Biochemist: The target is a copper chaperone from Xanthomonadaceae, possibly just one domain of it: MQLEFTIHAGTTRPDLAAVEGALLEFDPSALIDTDAASGNLRIWANASELELSLLLAKAGYPVPVSRIERMPSVCCGGCSG

The starting nanobody is: QVQLQESGGGLVQAGGSLRLSCAASGIIIKYGIMAWYRQTPGKQRERIAIINMAGNTNYVDSVKGRFTISRDDAKNTMYLQMNSLIPEDTAVYYCNLESLENLLFLDFWGRGTQVTVSS

Structure prediction before any mutation:
Amino acid sequence: MQLEFTIHAGTTRPDLAAVEGALLEFDPSALIDTDAASGNLRIWANASELELSLLLAKAGYPVPVSRIERMPSVCCGGCSG
Amino acid sequence: QVQLQESGGGLVQAGGSLRLSCAASGIIIKYGIMAWYRQTPGKQRERIAIINMAGNTNYVDSVKGRFTISRDDAKNTMYLQMNSLIPEDTAVYYCNLESLENLLFLDFWGRGTQVTVSS
Repeated sequence: MQLEFTIHAGTTRPDLAAVEGALLEFDPSALIDTDAASGNLRIWANASELELSLLLAKAGYPVPVSRIERMPSVCCGGCSG
Repeated sequence: QVQLQESGGGLVQAGGSLRLSCAASGIIIKYGIMAWYRQTPGKQRERIAIINMAGNTNYVDSVKGRFTISRDDAKNTMYLQMNSLIPEDTAVYYCNLESLENLLFLDFWGRGTQVTVSS
């Protein structure tokens, strides 16, 4: 259900509190983190790329869908070994 | 001009059901997030149900299991099925559409429809 996304933020750092607020209104279980090395956002949420673009714009940080990368799903069970 | 128009409100006895509709014009709902809010006099407007573009839903605890939000993107309409109504559900119900146009966040509201639940 919950997917992982990488937001390729470019040169400007977003207001993380505003982004988190918008995400939690939409999905109370959402998580957000910043990759210090790249400056990219990482988001775990039950959302599509288009919805994330909308929510980021709501938080004052508009990002086109082309900068939102859905990360490969984590394999649940059966992937040992 | 964007318009959201609620309908289906009215007076209903406790234990009864109502189905609210929100018809959109001037904008297509397919690419938006929609929600139902309600407000009683003197209180802040409360979001009670939300439906995303894929049709996934979330509800506040007070309505979970009794209310069902849905959308019909082909008819450009969102619905709220309200079952097992209690007097505490009495409120003005508003539909809300959040959308994005050229990276601009847009927020639209209906005028509201009154729901009154008598005991």

Structural biologist: Every structure and effect we discuss is computed, and none is measured.

Biochemist: Numbering each chain sequentially, would the nanobody bind better or worse after Y31L and N52V? Its Tyr31, in CDR1, grazes target Leu50 and Leu54, while Asn52, in CDR2, packs against Phe26 and Glu51.

Structural biologist: Much worse, the prediction says. No reliable pose emerges. Valine may be a poor neighbour for the charged Glu51, but either substitution could be responsible. The starting design remains our template.

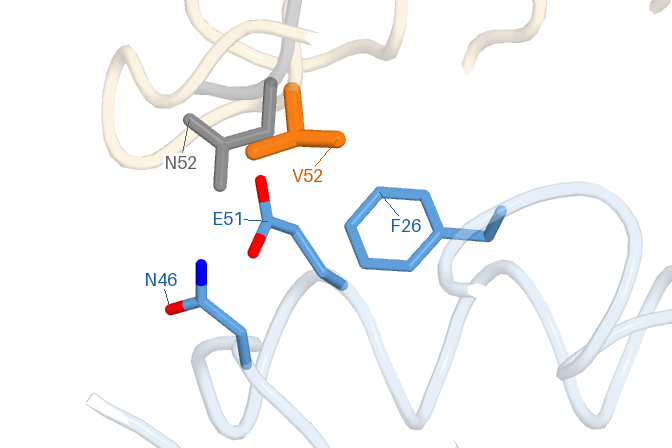
N52V overlaid on the template's pose near target Phe26, Asn46 and Glu51, with the old side chain gray, the new one orange and target residues blue. Throughout, dashed lines are the polar contacts of just the one model drawn; the text counts only contacts that most of the models share.

Biochemist: Evaluate F105Y for its effect on affinity. The binder's Phe105, in CDR3, rests on target Leu54, Ala57 and Lys58.

Structural biologist: No discernible effect on predicted affinity. Tyrosine covers the same helical patch, so the ring probably does the work and the hydroxyl adds little. The template keeps phenylalanine.

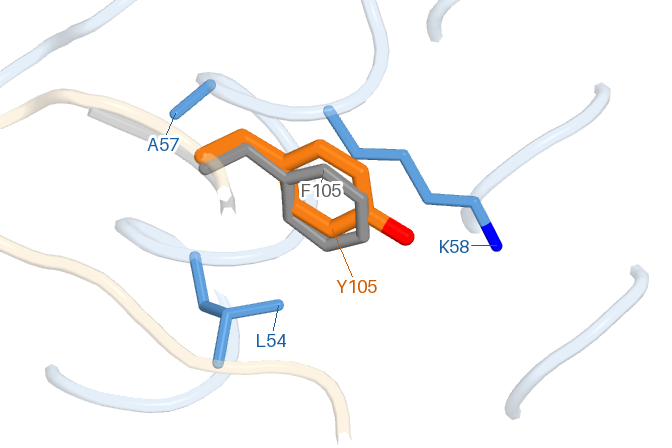
F105Y beside target Leu54, Ala57 and Lys58.

Biochemist: Would I33L with F105H disrupt binding? Ile33, in CDR1, sits against target Phe26 and Leu54, and Phe105 lies on that helical patch.

Structural biologist: Yes, predicted binding is badly disrupted. The candidate has no dependable placement. Leucine branches differently from isoleucine, and histidine is smaller and more polar than phenylalanine, so either could spoil the packing around target Leu54.

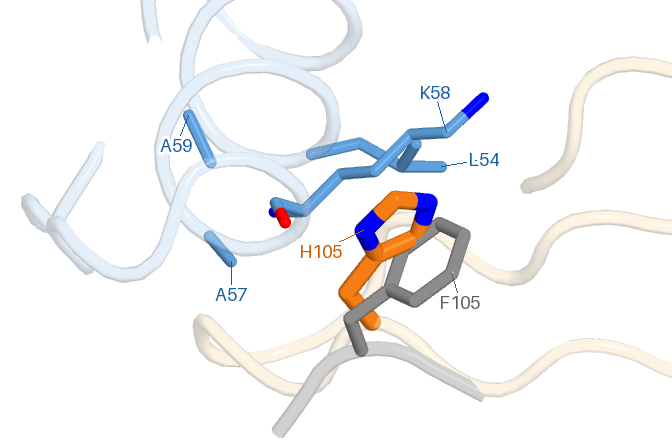
F105H overlaid on the template's pose, with target Leu54, Ala57, Lys58 and Ala59.

Biochemist: How would N56R with F105Y change the interaction? Asn56, in CDR2, only brushes target Asn46, while Phe105 covers Leu54, Ala57 and Lys58.

Structural biologist: It is predicted to strengthen it. Arg56 packs against target Asn46 and hydrogen-bonds to its backbone, Tyr105 keeps the ring's contacts, and the binder's Asn52 gains a hydrogen bond to Glu51. Since F105Y alone is neutral, arginine's longer reach is the likelier cause. Both substitutions enter the template.

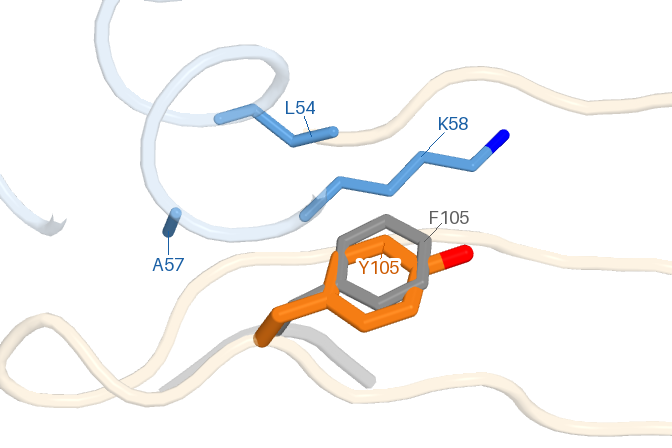
F105Y with target Leu54, Ala57 and Lys58.

Biochemist: Is the interaction likely to be reinforced by E98Y and S99D, both in CDR3? Glu98 packs against target Lys58 and forms a salt bridge with it, and Ser99 skims Leu54.

Structural biologist: No, it is likely to be severely undermined. The model cannot settle on a pose. Tyrosine cannot supply the salt bridge, and aspartate would bring charge near a hydrophobic leucine. Either might account for it.

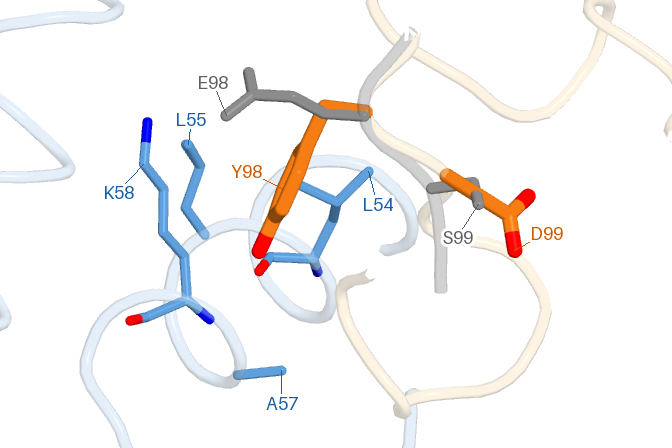
E98Y and S99D overlaid on the template's pose, with target Leu54, Leu55, Ala57 and Lys58.

Biochemist: Would binding be better or worse after S99G and Y105L? Ser99 hardly meets target Leu54, whereas Tyr105 lies across Leu54, Ala57 and Lys58.

Structural biologist: Far worse, by prediction, with no trustworthy pose. Glycine could loosen CDR3, and leucine lacks the flat face of a ring, though this candidate cannot separate those effects.

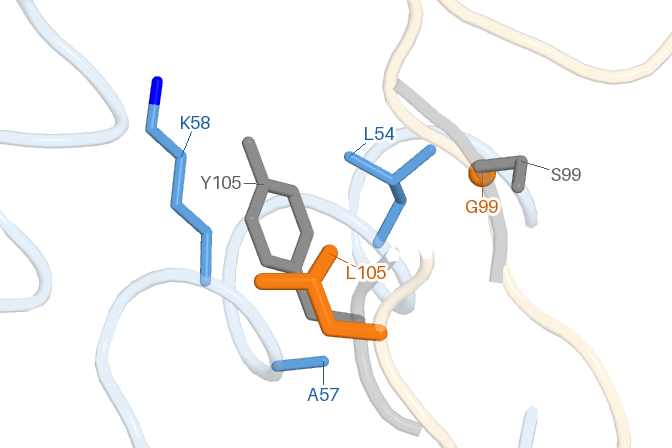
S99G and Y105L near target Leu54, Ala57 and Lys58.

Biochemist: What do M53W and R56L do to affinity? The binder's Met53, in CDR2, packs on target Leu50 and Glu51, with a backbone hydrogen bond to Glu51. Arg56 leans on Asn46 and bonds to its backbone.

Structural biologist: Predicted affinity falls steeply. The complex has no convincing arrangement. Tryptophan may be too bulky for the space a flexible methionine fills, and leucine's side chain cannot donate arginine's hydrogen bond.

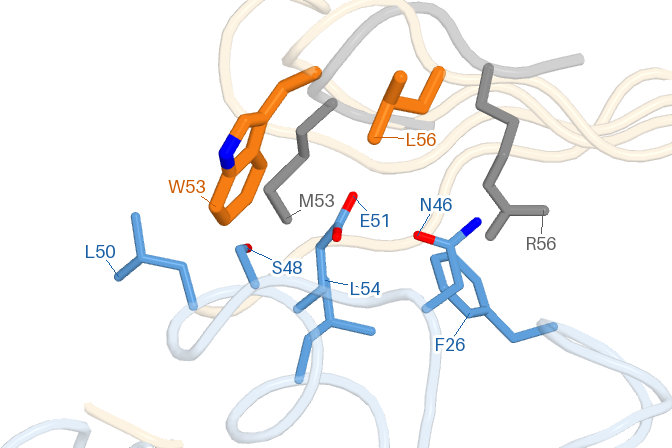
M53W and R56L among target Phe26, Asn46, Ser48, Leu50, Glu51 and Leu54.

Biochemist: Would Y31E with L103F disrupt binding? Tyr31 lightly touches target Leu50 and Leu54, and Leu103, in CDR3, rests on Pro64.

Structural biologist: Yes, the predicted disruption is large. Yet Glu31 packs against target Leu50 and Phe103 still meets Pro64, so the contacts don't explain it. A charge beside leucine or a bulkier group against proline could be costly.

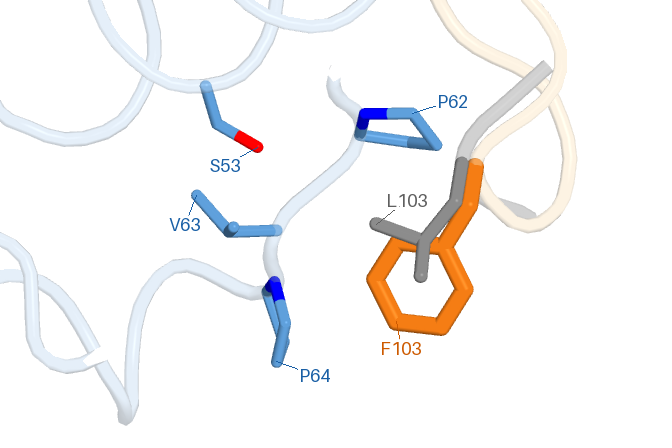
L103F near target Ser53, Pro62, Val63 and Pro64.

Biochemist: How would N52K and R56Y alter the interaction? Asn52 packs on target Phe26 and Glu51 and hydrogen-bonds to Glu51, while Arg56 engages Asn46.

Structural biologist: They likely wouldn't change its predicted strength. Tyr56 makes no lasting contact, but Lys52 takes over the bond to the target's Asn46 backbone and stays on Phe26, giving up Glu51. The binder's Tyr31 also settles onto Leu50. Gains and losses may cancel, and the template stays as it is.

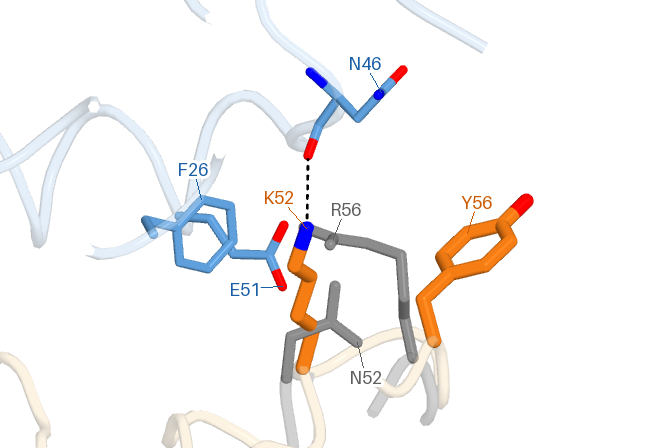
N52K and R56Y with target Phe26, Asn46 and Glu51.

Biochemist: Are N52S and A54T likely to reinforce the interaction? Asn52 has those contacts with target Phe26 and Glu51, and the binder's Ala54, also in CDR2, just grazes Glu51.

Structural biologist: Yes, the prediction has it reinforced. Ser52 keeps the Phe26 packing and the hydrogen bond to Glu51, though it no longer packs against that glutamate. Thr54 still only grazes Glu51. Perhaps serine makes the bond with less crowding, but neither substitution is isolated. Both join the template.

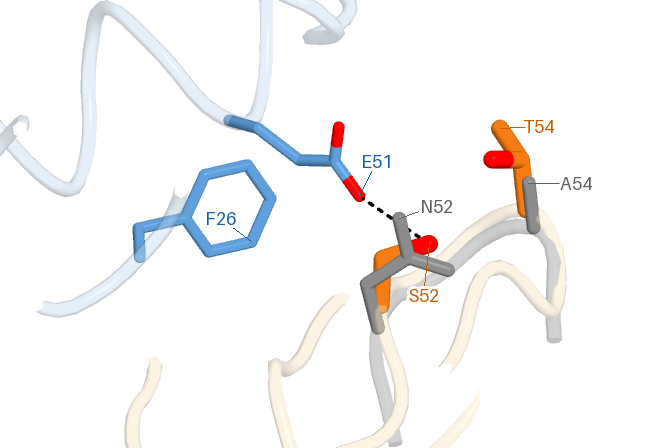
N52S and A54T beside target Phe26 and Glu51.

Biochemist: Better or worse binding after M53Y? In this template, Met53 packs against target Leu50, Glu51 and Leu54, and makes its backbone hydrogen bond to Glu51.

Structural biologist: Much worse, according to the model. Tyr53 retains packing on target Leu50 and Glu51 but loses Leu54 and the hydrogen bond, and the binder's Arg56 stops packing on Asn46. A rigid ring probably displaces CDR2 where methionine can bend to fit.

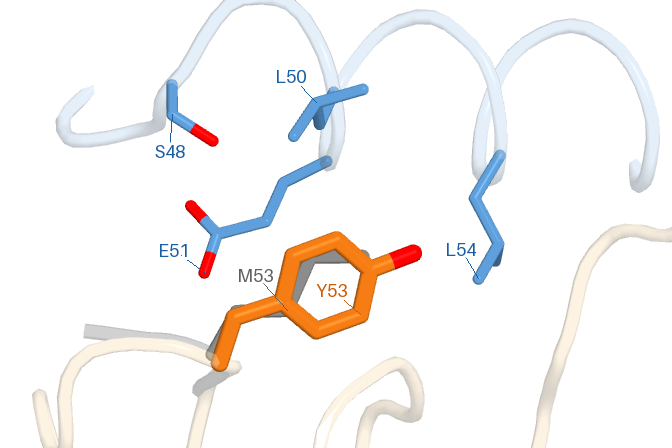
M53Y near target Ser48, Leu50, Glu51 and Leu54.

Biochemist: Evaluate the effect of I33V and Y105W on affinity. Ile33 contacts target Phe26 and Leu54, and Tyr105 covers Leu54, Ala57 and Lys58.

Structural biologist: Computed affinity decreases sharply. No pose is credible. Valine could leave a cavity, or tryptophan could overfill its patch, so keeping a similar chemistry at both positions seems insufficient.

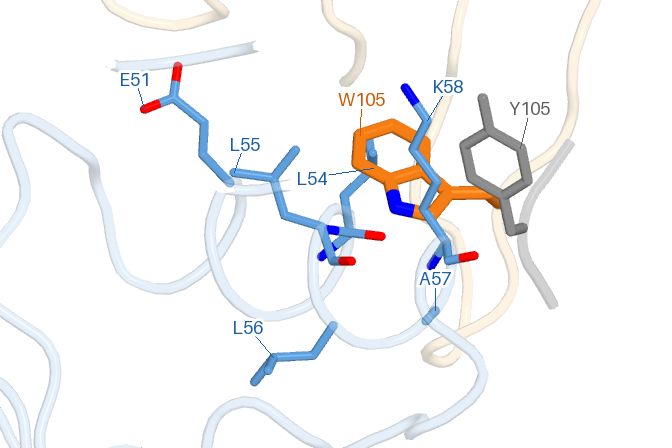
Y105W overlaid on the template's pose, with target Glu51, Leu54, Leu55, Leu56, Ala57 and Lys58.

Biochemist: Would I33R by itself disrupt binding? It replaces the isoleucine lying against target Phe26 and Leu54.

Structural biologist: Yes, severely, in the prediction. The nanobody finds no reliable position. Arginine would put a long, charged side chain on a hydrophobic surface. Since the leucine and valine candidates also fare badly, albeit with other substitutions, shape may matter here as well.

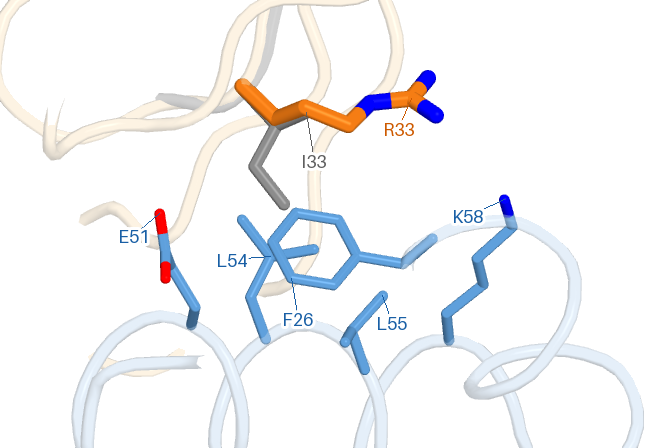
I33R overlaid on the template's pose, with target Phe26, Glu51, Leu54, Leu55 and Lys58.

Biochemist: How would Y31P with M53D change the interaction? Tyr31 brushes target Leu50, while Met53 spans Leu50, Glu51 and Leu54 and bonds to Glu51 through its backbone.

Structural biologist: It is expected to weaken it greatly. Pro31 packs on target Leu50, and the binder's Thr54 gains a backbone hydrogen bond to Glu51. Asp53 keeps its Glu51 contacts but loses both leucines. Lost hydrophobic packing and neighbouring negative charges plausibly outweigh the gains, although proline may also strain CDR1.

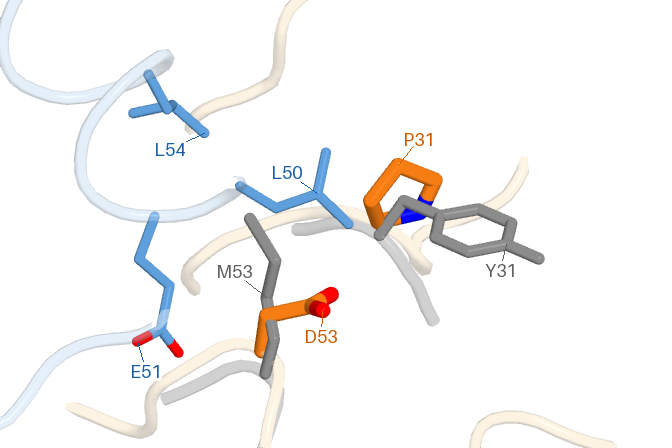
Y31P and M53D beside target Leu50, Glu51 and Leu54.

Biochemist: Is N58D likely to reinforce the interaction? The binder's Asn58, in CDR2, makes only glancing contact with target Phe26 and Pro28.

Structural biologist: Yes, it is likely reinforced, going by the model. Asp58 has no persistent contact with the target, so the contacts leave the gain unexplained. An indirect effect on the shape of CDR2 is conceivable. Asp58 goes into the template.

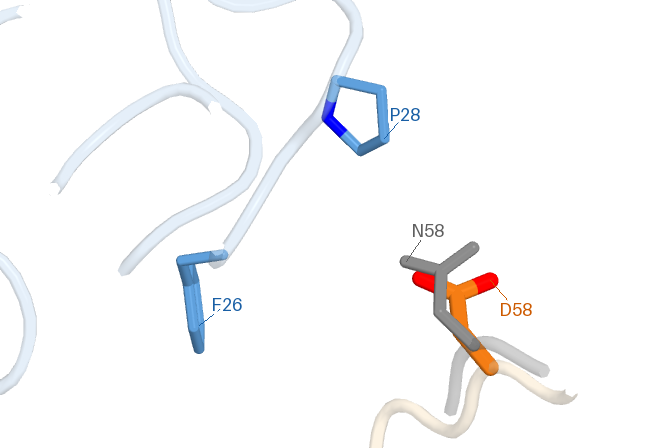
N58D near target Phe26 and Pro28.

Biochemist: Would the nanobody bind better or worse with L103V and Y105E? Leu103 sits on target Pro64, and Tyr105 on Leu54, Ala57 and Lys58.

Structural biologist: Far worse is the prediction, and the pose is uncertain. Glutamate might in principle pair with target Lys58, but it sacrifices the ring over Leu54 and Ala57. The shorter valine may also fall short of Pro64.

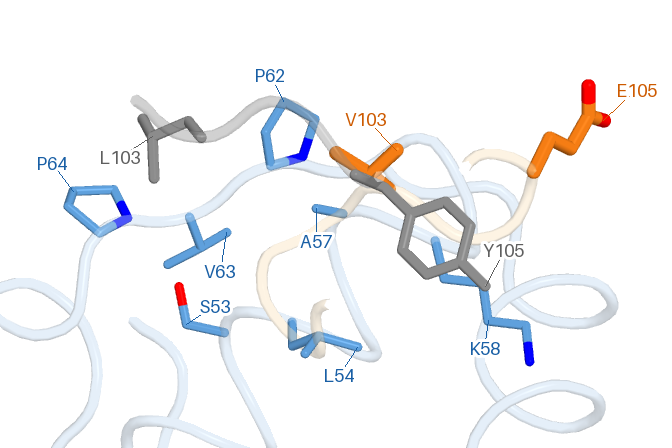
L103V and Y105E overlaid on the template's pose, with target Ser53, Leu54, Ala57, Lys58, Pro62, Val63 and Pro64.

Biochemist: What is the effect of T54L and R56E on affinity? The binder's Thr54 skims target Ser48 and Glu51. In this template, Arg56 packs against Phe26 and Asn46 and hydrogen-bonds to the Phe26 backbone.

Structural biologist: Predicted affinity drops heavily, with no dependable pose. Glutamate cannot donate that hydrogen bond and adds negative charge near an acidic stretch of the target, while leucine may crowd target Glu51. Either could be to blame.

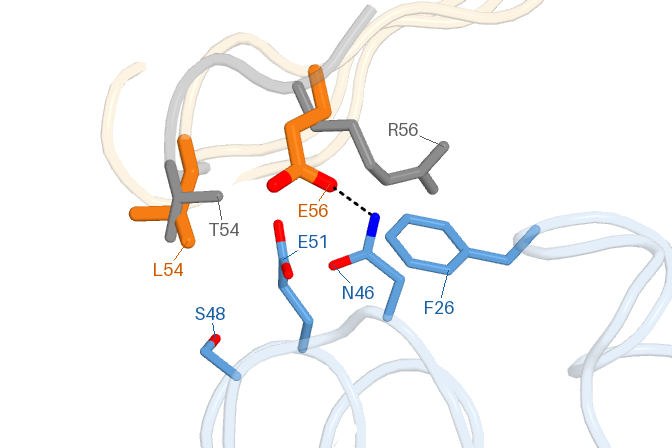
T54L and R56E among target Phe26, Asn46, Ser48 and Glu51.

Biochemist: Which design comes out best overall?

Structural biologist: The template carrying N52S, A54T, N56R, N58D and F105Y. It has a confidently modelled interface and is predicted to bind far better than the start. Its sequence is: QVQLQESGGGLVQAGGSLRLSCAASGIIIKYGIMAWYRQTPGKQRERIAIISMTGRTDYVDSVKGRFTISRDDAKNTMYLQMNSLIPEDTAVYYCNLESLENLLYLDFWGRGTQVTVSS

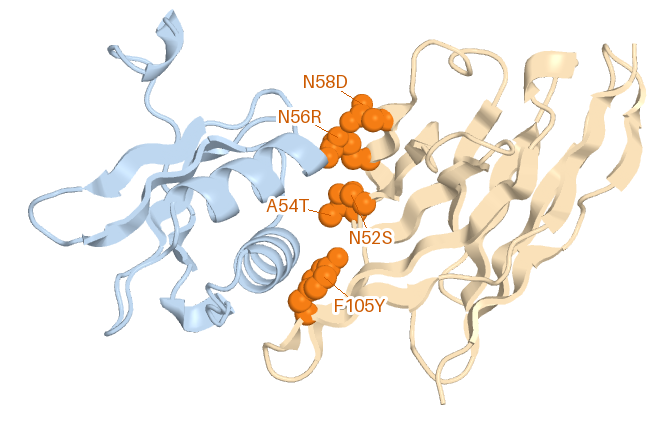
The whole final complex, with the target pale blue, the binder pale orange and side chains that differ from the start as orange spheres.

Biochemist: So what does this target want from a binder?

Structural biologist: The predictions favor closely fitted hydrophobic side chains over target Phe26, Leu50 and Leu54. That means isoleucine at binder position 33, flexible methionine at 53, and phenylalanine or tyrosine at 105. The binder's Leu100 adds packing on target Ser53 and Leu54, and its Leu103 on Pro64.

Polar contacts surround that core. The favored arrangement has binder Glu98 paired with target Lys58, a small hydrogen-bonding serine at 52 facing Glu51, and arginine at 56 reaching the target's backbone, a job lysine at 52 may partly cover. Framework Arg47 bonds to the backbone of target Glu25, though neither it nor Leu100 is ever varied. Aspartate at binder position 58 is favored without a clear structural reason, and threonine at 54 only in company with Ser52.

The clearest things to avoid are arginine at 33 and tyrosine at 53. Paired substitutions also argue, less firmly, against acidic residues on the hydrophobic patch, resizing the side chains at 33 or 103, straying from phenylalanine or tyrosine at 105, and giving up the salt bridge to target Lys58.